# Editing a nanobody against an anti-anti-sigma factor

The target is an anti-anti-sigma factor from Kineosporiaceae, and the binder is a nanobody of 119 residues.

Target sequence: MRLEALPERRNGVRVLRAHGELDVTAAPAVLPGVPDLVADAAAVVLDLSALSFFDSAGVRLVDQLSRECTRSRAPFRVVAPPRTPSRRVLELVGLDALADDDLPAALRAVGGAVGSGGAGGA

Starting nanobody: QVQLVESGGGLVQAGGSLRLSCAASGIISSIEFLGWYRQAPGKERELVAGILTDSGRAYYADSVKGRFTISRDNAKNTVYLQMNSLKPEDTAVYYCAAIKNLYTRKEYWGQGTQVTVSS

The site on the target combines a hydrophobic patch (Val59, Val89, Leu92, Val93 and Leu95), charged helix residues (Arg60, Asp63, Arg67 and Arg88), and a loop from Ser52 to Asp55. All structures and binding effects here are model predictions, and experiments might show otherwise.

Numbering runs sequentially along each chain, not by an antibody scheme. Below, residues belong to the nanobody unless marked as the target's. Each variant is made from and compared with the working design, meaning the best design so far.

## Serine 29 to aspartate, asparagine 101 to serine

Q: What comes of these polar swaps in the CDR1 and CDR3 loops?

A: Computed binding goes up, and both edits enter the working design. Neither position holds a steady contact with the target before or after, so the contacts do not explain the gain, and neither edit can be credited alone.

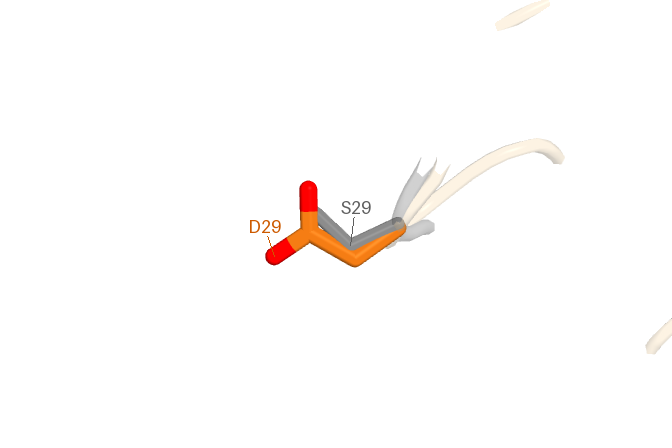
Serine 29 to aspartate, with no target residue near enough to draw; close-ups show old side chains gray, new ones orange and target residues blue. These views use one predicted model apiece and draw its polar contacts as dashes; a bond that most other predictions lack is treated as absent in the text.

## Arginine 57 to valine, arginine 105 to proline

Q: What happens when two arginines give way to uncharged residues?

A: Computed binding is about level, and the working design stays. Val57 gives up the salt bridge to target Asp63, while Pro105 still rests against target Arg88. Like charges near target Arg67 and Arg88 disappear. Elsewhere, Glu107 gains a salt bridge to target Arg88 and Asp54 loses one to target Arg60, so gains and losses may cancel.

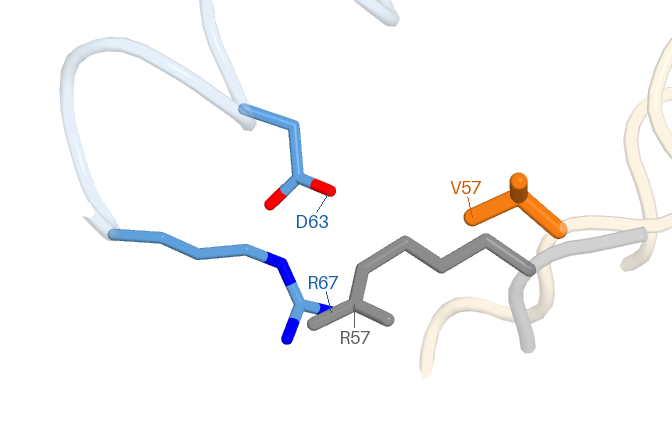
Arginine 57 to valine, with target Asp63 and Arg67.

## Tyrosine 59 to tryptophan

Q: How does a larger aromatic side chain fare in CDR2?

A: It is predicted to stabilize the complex and is carried forward. Tyr59 hydrogen-bonds to target Asp63 and lies against that residue and target Leu95. Trp59 instead meets target Val59 and Leu95. Its broader ring probably covers the hydrophobic patch well enough to outweigh the lost bond.

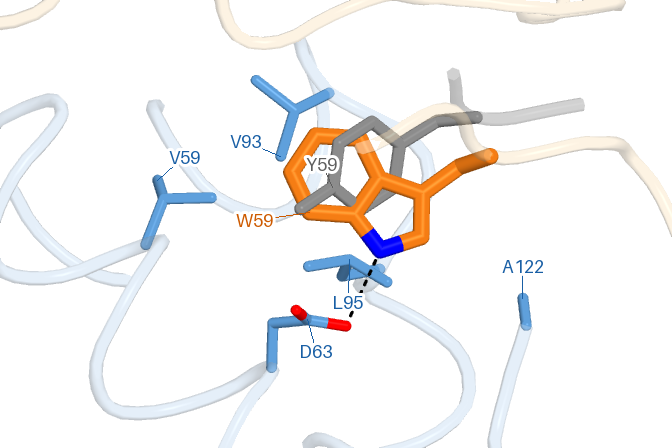
Tyrosine 59 to tryptophan, with target Val59, Asp63, Val93, Leu95 and Ala122.

## Arginine 57 to methionine, leucine 102 to aspartate

Q: What if CDR2 loses a charge and CDR3 gains one?

A: The pair is computed to be strongly unfavorable and is dropped. The model finds no reliable bound arrangement. In the working design, Arg57 pairs with target Asp63, and Leu102 nestles among target Asp55, Ser56, Val89, Leu92 and Val93. Burying a carboxylate there, beside another aspartate, is probably costly, though the methionine may contribute.

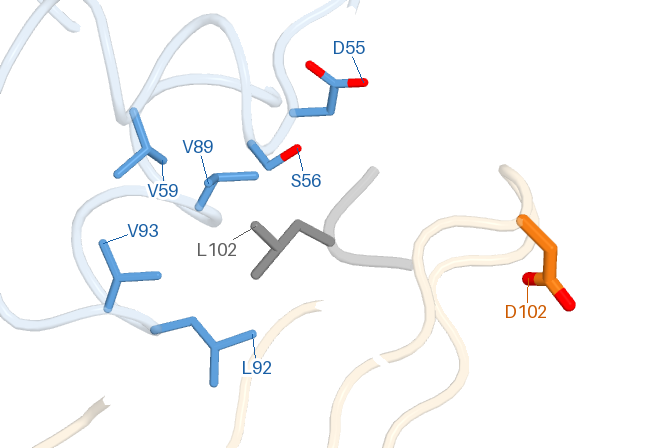
Leucine 102 to aspartate, overlaid on the earlier design's pose, with target Asp55, Ser56, Val59, Val89, Leu92 and Val93.

## Phenylalanine 33 to valine, glutamate 107 to tryptophan

Q: What follows from removing one aromatic side chain and adding another elsewhere?

A: By the model, this variant is much less likely to bind, so it is set aside. Its placement on the target is uncertain. Phe33 normally leans on target Val93, and Glu107 only grazes target Leu92. Valine may be too short or tryptophan too bulky; the two effects cannot be separated.

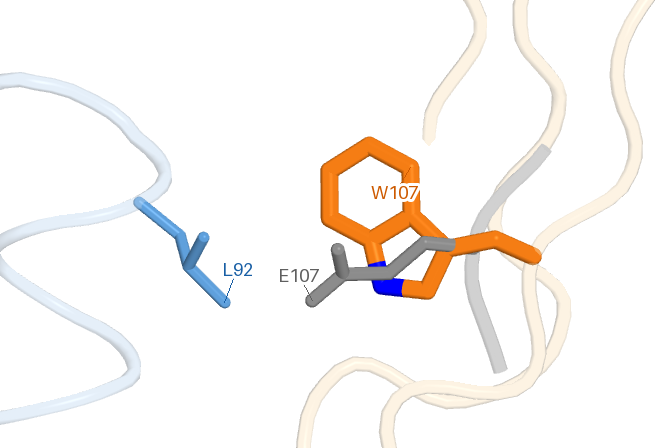
Glutamate 107 to tryptophan, with target Leu92.

## Isoleucine 31 to valine, glutamate 107 to serine

Q: Do smaller side chains at the margins of the interface matter?

A: Together they are expected to help, and both join the working design. Position 31 has no lasting target contact either way. Ser107 loses the glutamate's faint touch on target Leu92, and Ile99 also comes away from that leucine. These contacts offer no clear reason for the improvement.

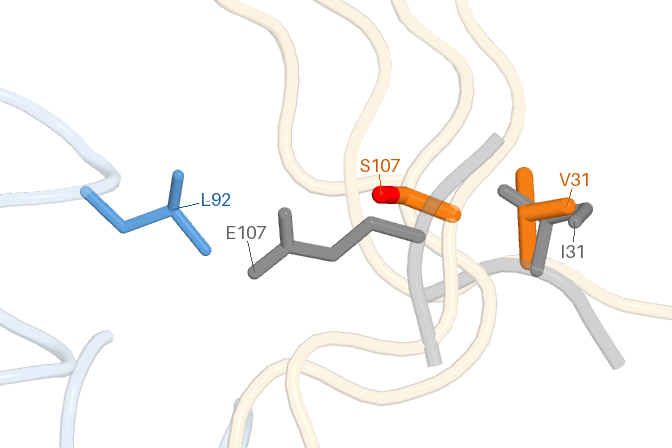
Glutamate 107 to serine and isoleucine 31 to valine, with target Leu92.

## Tyrosine 103 to serine, arginine 105 to glycine

Q: What does trimming two large CDR3 residues do?

A: Predicted binding hardly moves, and neither edit is kept. Ser103 still touches target Phe53 but lacks the tyrosine's contact with target Pro85 and its hydrogen bond to the backbone of target Ser52. In possible compensation, Gly105 removes a positive charge near target Arg88, and Ile99 returns to target Leu92.

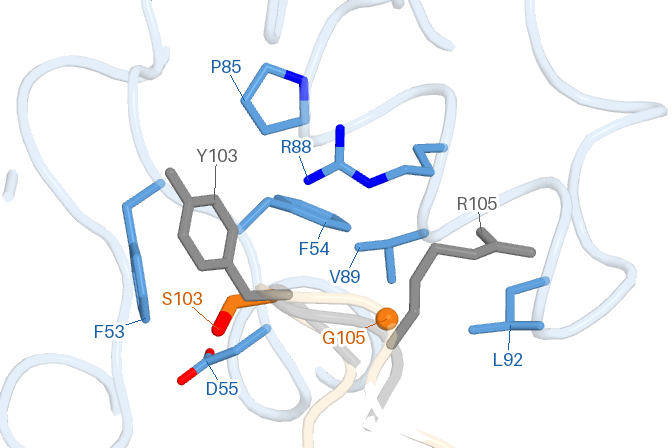
Tyrosine 103 to serine and arginine 105 to glycine, with target Phe53, Phe54, Asp55, Pro85, Arg88, Val89 and Leu92.

## Leucine 52 to alanine

Q: How does the complex respond when this side chain shrinks to a methyl group?

A: Computed binding goes down sharply, so Leu52 stays. The leucine sits against target Ser56, Val59 and Arg60, whereas the alanine variant cannot be placed with confidence. Alanine probably leaves a gap where the leucine fills the space along that helix.

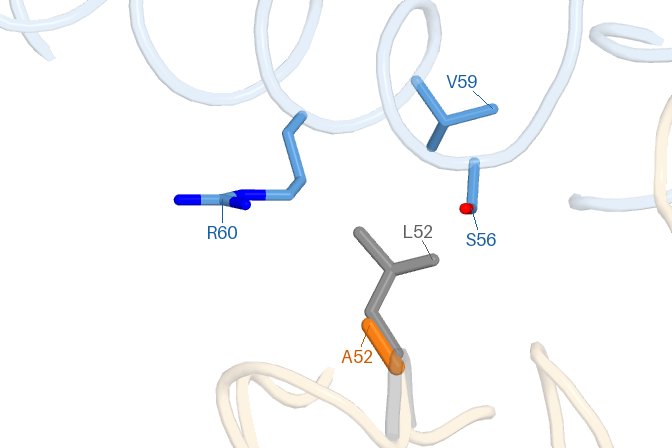
Leucine 52 to alanine, overlaid on the earlier design's pose, with target Ser56, Val59 and Arg60.

## Aspartate 54 to glutamate, arginine 105 to leucine

Q: What about a longer acid in CDR2 with a hydrophobic residue in CDR3?

A: The combination is predicted to destabilize the complex greatly and is discarded. Glu54 keeps the salt bridge to target Arg60 but not the aspartate's close packing. Leu105 only brushes target Arg88, Val89 and Leu92. Ile99 replaces Leu102 against target Leu92, and Tyr103 lets go of target Ser52 and Pro85, suggesting that CDR3 shifts.

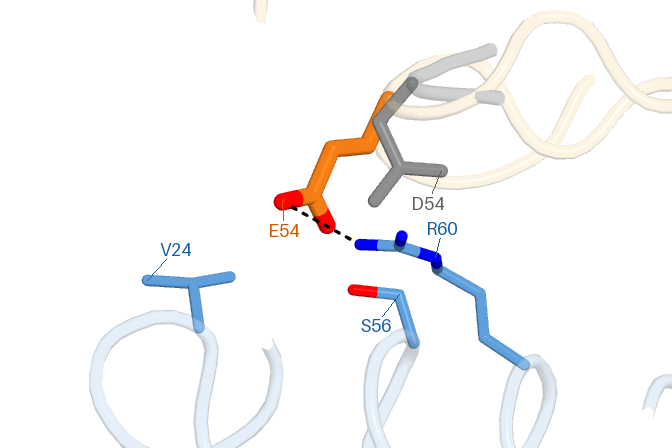
Aspartate 54 to glutamate, with target Val24, Ser56 and Arg60.

## Leucine 102 to isoleucine

Q: What is the effect of moving a side chain's branch point?

A: The edit is expected to hurt badly and is not adopted. Leucine's contacts run from target Asp55 and Ser56 across to target Val89, Leu92 and Val93, but isoleucine yields no dependable complex. Since the two are alike in size and hydrophobicity, shape seems to matter: branching next to the backbone may spoil the fit or the loop's conformation.

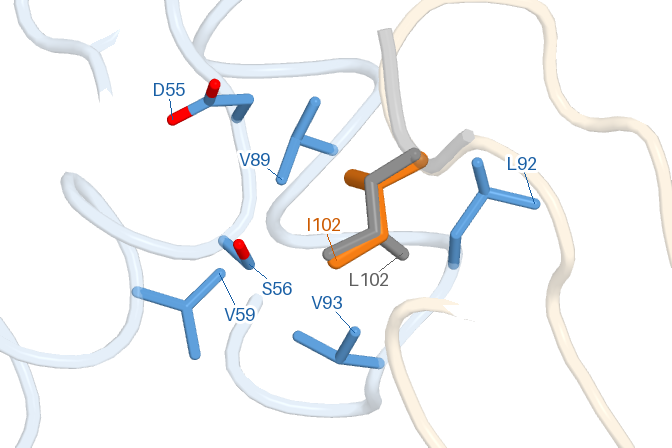
Leucine 102 to isoleucine, with target Asp55, Ser56, Val59, Val89, Leu92 and Val93.

## Serine 55 to glutamine, arginine 105 to glutamate

Q: How do an amide and an acid fare near the target's arginines?

A: They are computed to be unfavorable, leaving the working design unchanged. Gln55 lies against and hydrogen-bonds to target Arg60, which serine scarcely reaches. Glu105 removes a like charge but only skims target Arg88 and Leu92, forming no salt bridge. These seemingly useful changes do not account for the decline.

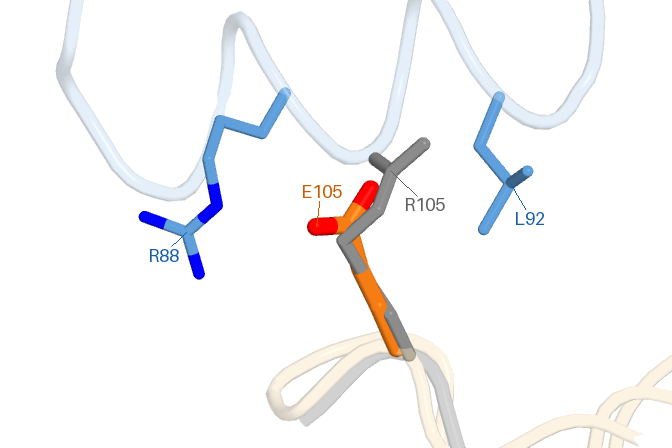
Arginine 105 to glutamate, with target Arg88 and Leu92.

## Serine 55 to alanine, arginine 105 to valine

Q: What if the same positions take small nonpolar residues?

A: Computed binding falls steeply, and both edits are left behind. Ala55 settles against target Arg60, Val105 against target Arg88, and Ile99 against target Leu92. The loss is not evident from the contacts, a reminder that added packing need not improve a prediction.

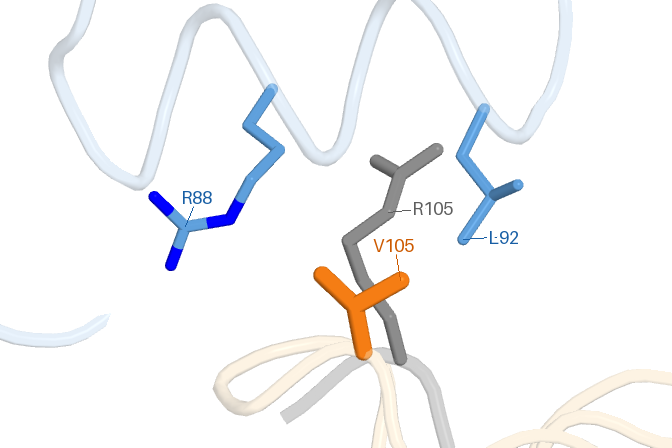
Arginine 105 to valine, with target Arg88 and Leu92.

## Arginine 105 to lysine

Q: How does one positive side chain compare with the other?

A: The model makes the lysine variant far less likely to bind, so Arg105 remains. Arginine sits near the like charge of target Arg88, while lysine lightly touches target Arg88 and Leu92. The cause is unclear. Arginine is not always required, since proline and glycine each appear here in a roughly neutral pair of edits.

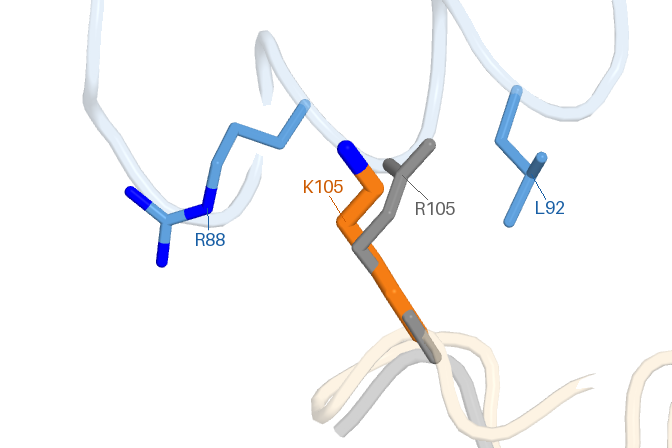
Arginine 105 to lysine, with target Arg88 and Leu92.

## Tryptophan 59 to tyrosine, leucine 102 to phenylalanine

Q: What results when tyrosine returns and CDR3 gains a ring?

A: This variant is predicted to destabilize the complex and is not kept. Tyr59 touches target Val59 and Asp63 but loses target Val93 and Leu95, including a hydrogen bond that Trp59 now makes to the backbone of target Val93. Phe102 retains the leucine's partners and adds a backbone hydrogen bond with target Arg88.

Elsewhere, Asp54 gains a hydrogen bond to target Ser56, Glu32 leaves that serine, and Tyr103 loses target Ser52 and Pro85. Undoing the earlier tryptophan gain could explain the decline, so phenylalanine's own effect is unknown.

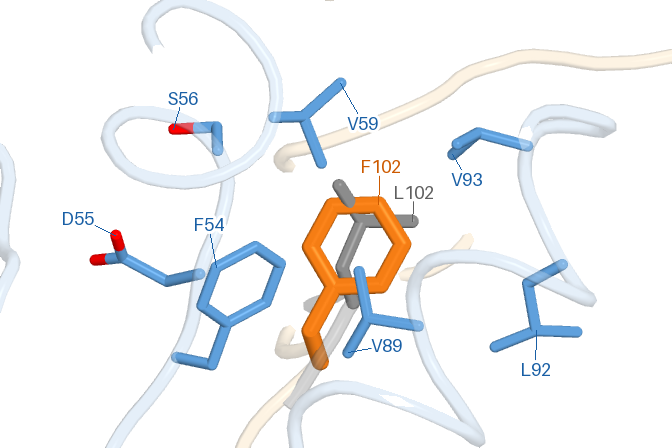
Leucine 102 to phenylalanine, with target Phe54, Asp55, Ser56, Val59, Val89, Leu92 and Val93.

## Leucine 102 to asparagine

Q: What does a polar side chain with a similar outline do here?

A: Asparagine is computed to be highly unfavorable, and leucine is retained. No trustworthy binding geometry emerges. An amide facing target Val89, Leu92 and Val93 would probably shed water without finding enough hydrogen-bond partners, in keeping with the aspartate variant.

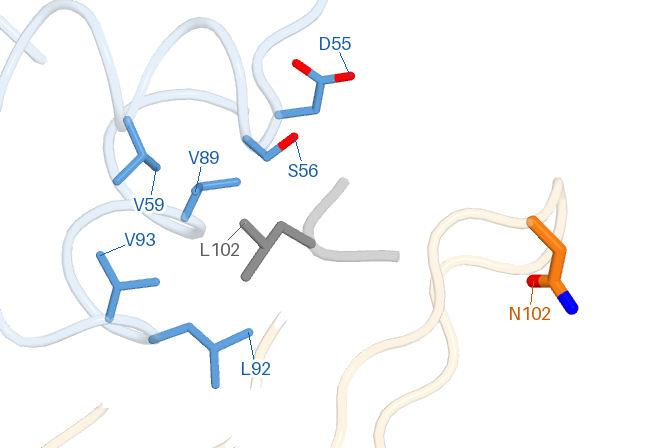
Leucine 102 to asparagine, overlaid on the earlier design's pose, with target Asp55, Ser56, Val59, Val89, Leu92 and Val93.

## Aspartate 54 to glutamate, arginine 105 to proline

Q: How does the longer acid fare alongside proline?

A: The pair is expected to hurt greatly and is dropped. Glu54 again keeps the salt bridge to target Arg60 but loses the packing. Pro105 meets target Arg88, and Glu32 parts from target Ser56. Suspicion falls on Glu54, because Pro105 is tolerated in an earlier pairing, although no variant tests Glu54 alone.

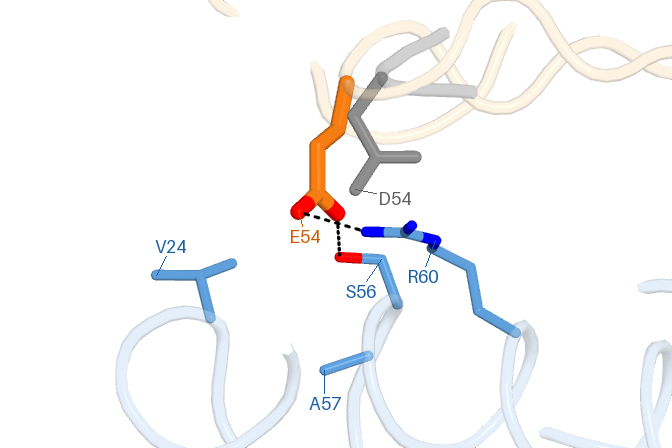
Aspartate 54 to glutamate, with target Val24, Ser56, Ala57 and Arg60.

## Glutamate 32 to lysine

Q: What does reversing a charge in CDR1 do?

A: Computed binding drops a long way, so Glu32 stays. The glutamate rests on target Ser56, near the like charge of target Asp55. Lysine might seem the natural partner for that aspartate, yet the model cannot place this variant reliably. Simple charge pairing does not explain the result.

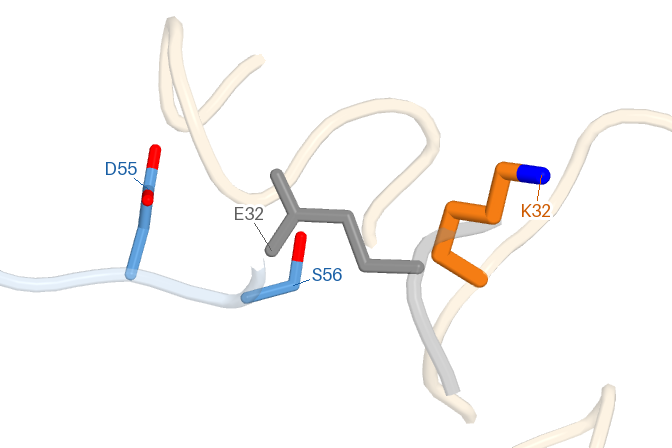
Glutamate 32 to lysine, with target Asp55 and Ser56.

## The resulting design

The best design overall carries serine 29 to aspartate, isoleucine 31 to valine, tyrosine 59 to tryptophan, asparagine 101 to serine and glutamate 107 to serine. By the model, it is far more likely to bind than the starting nanobody, and its interface is predicted with confidence.

Final nanobody: QVQLVESGGGLVQAGGSLRLSCAASGIIDSVEFLGWYRQAPGKERELVAGILTDSGRAWYADSVKGRFTISRDNAKNTVYLQMNSLKPEDTAVYYCAAIKSLYTRKSYWGQGTQVTVSS

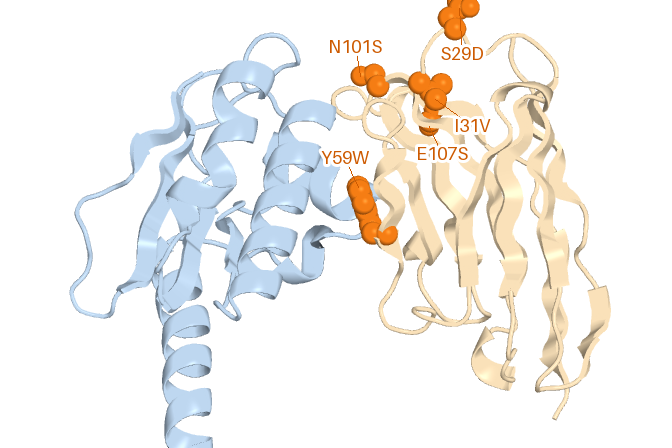
The whole final complex, with the target pale blue, the binder pale orange and side chains that differ from the start as orange spheres.

## What this target wants from a binder

The predictions favor well-fitted hydrophobic side chains over the target's nonpolar patch. Single edits give the clearest support to leucine at 52, tryptophan at 59 and leucine at 102. Around them, Phe33 and Leu47 cover target Val93, and Tyr37 hydrogen-bonds to the backbone of target Leu92, though none of these is tested alone.

At the polar rim, the favored design pairs Asp54 with target Arg60 and Arg57 with target Asp63, while Tyr103 reaches the target loop. Arg57 and Tyr103 look more negotiable, since each is replaced in a roughly neutral pair of edits.

The predictions argue against alanine at 52, polar residues or isoleucine at 102, lysine at 32 or 105 and, less certainly, glutamate at 54. They also favor leaving Glu32 and Arg105 in place despite the like charges nearby, as no variant that replaces either one improves computed binding.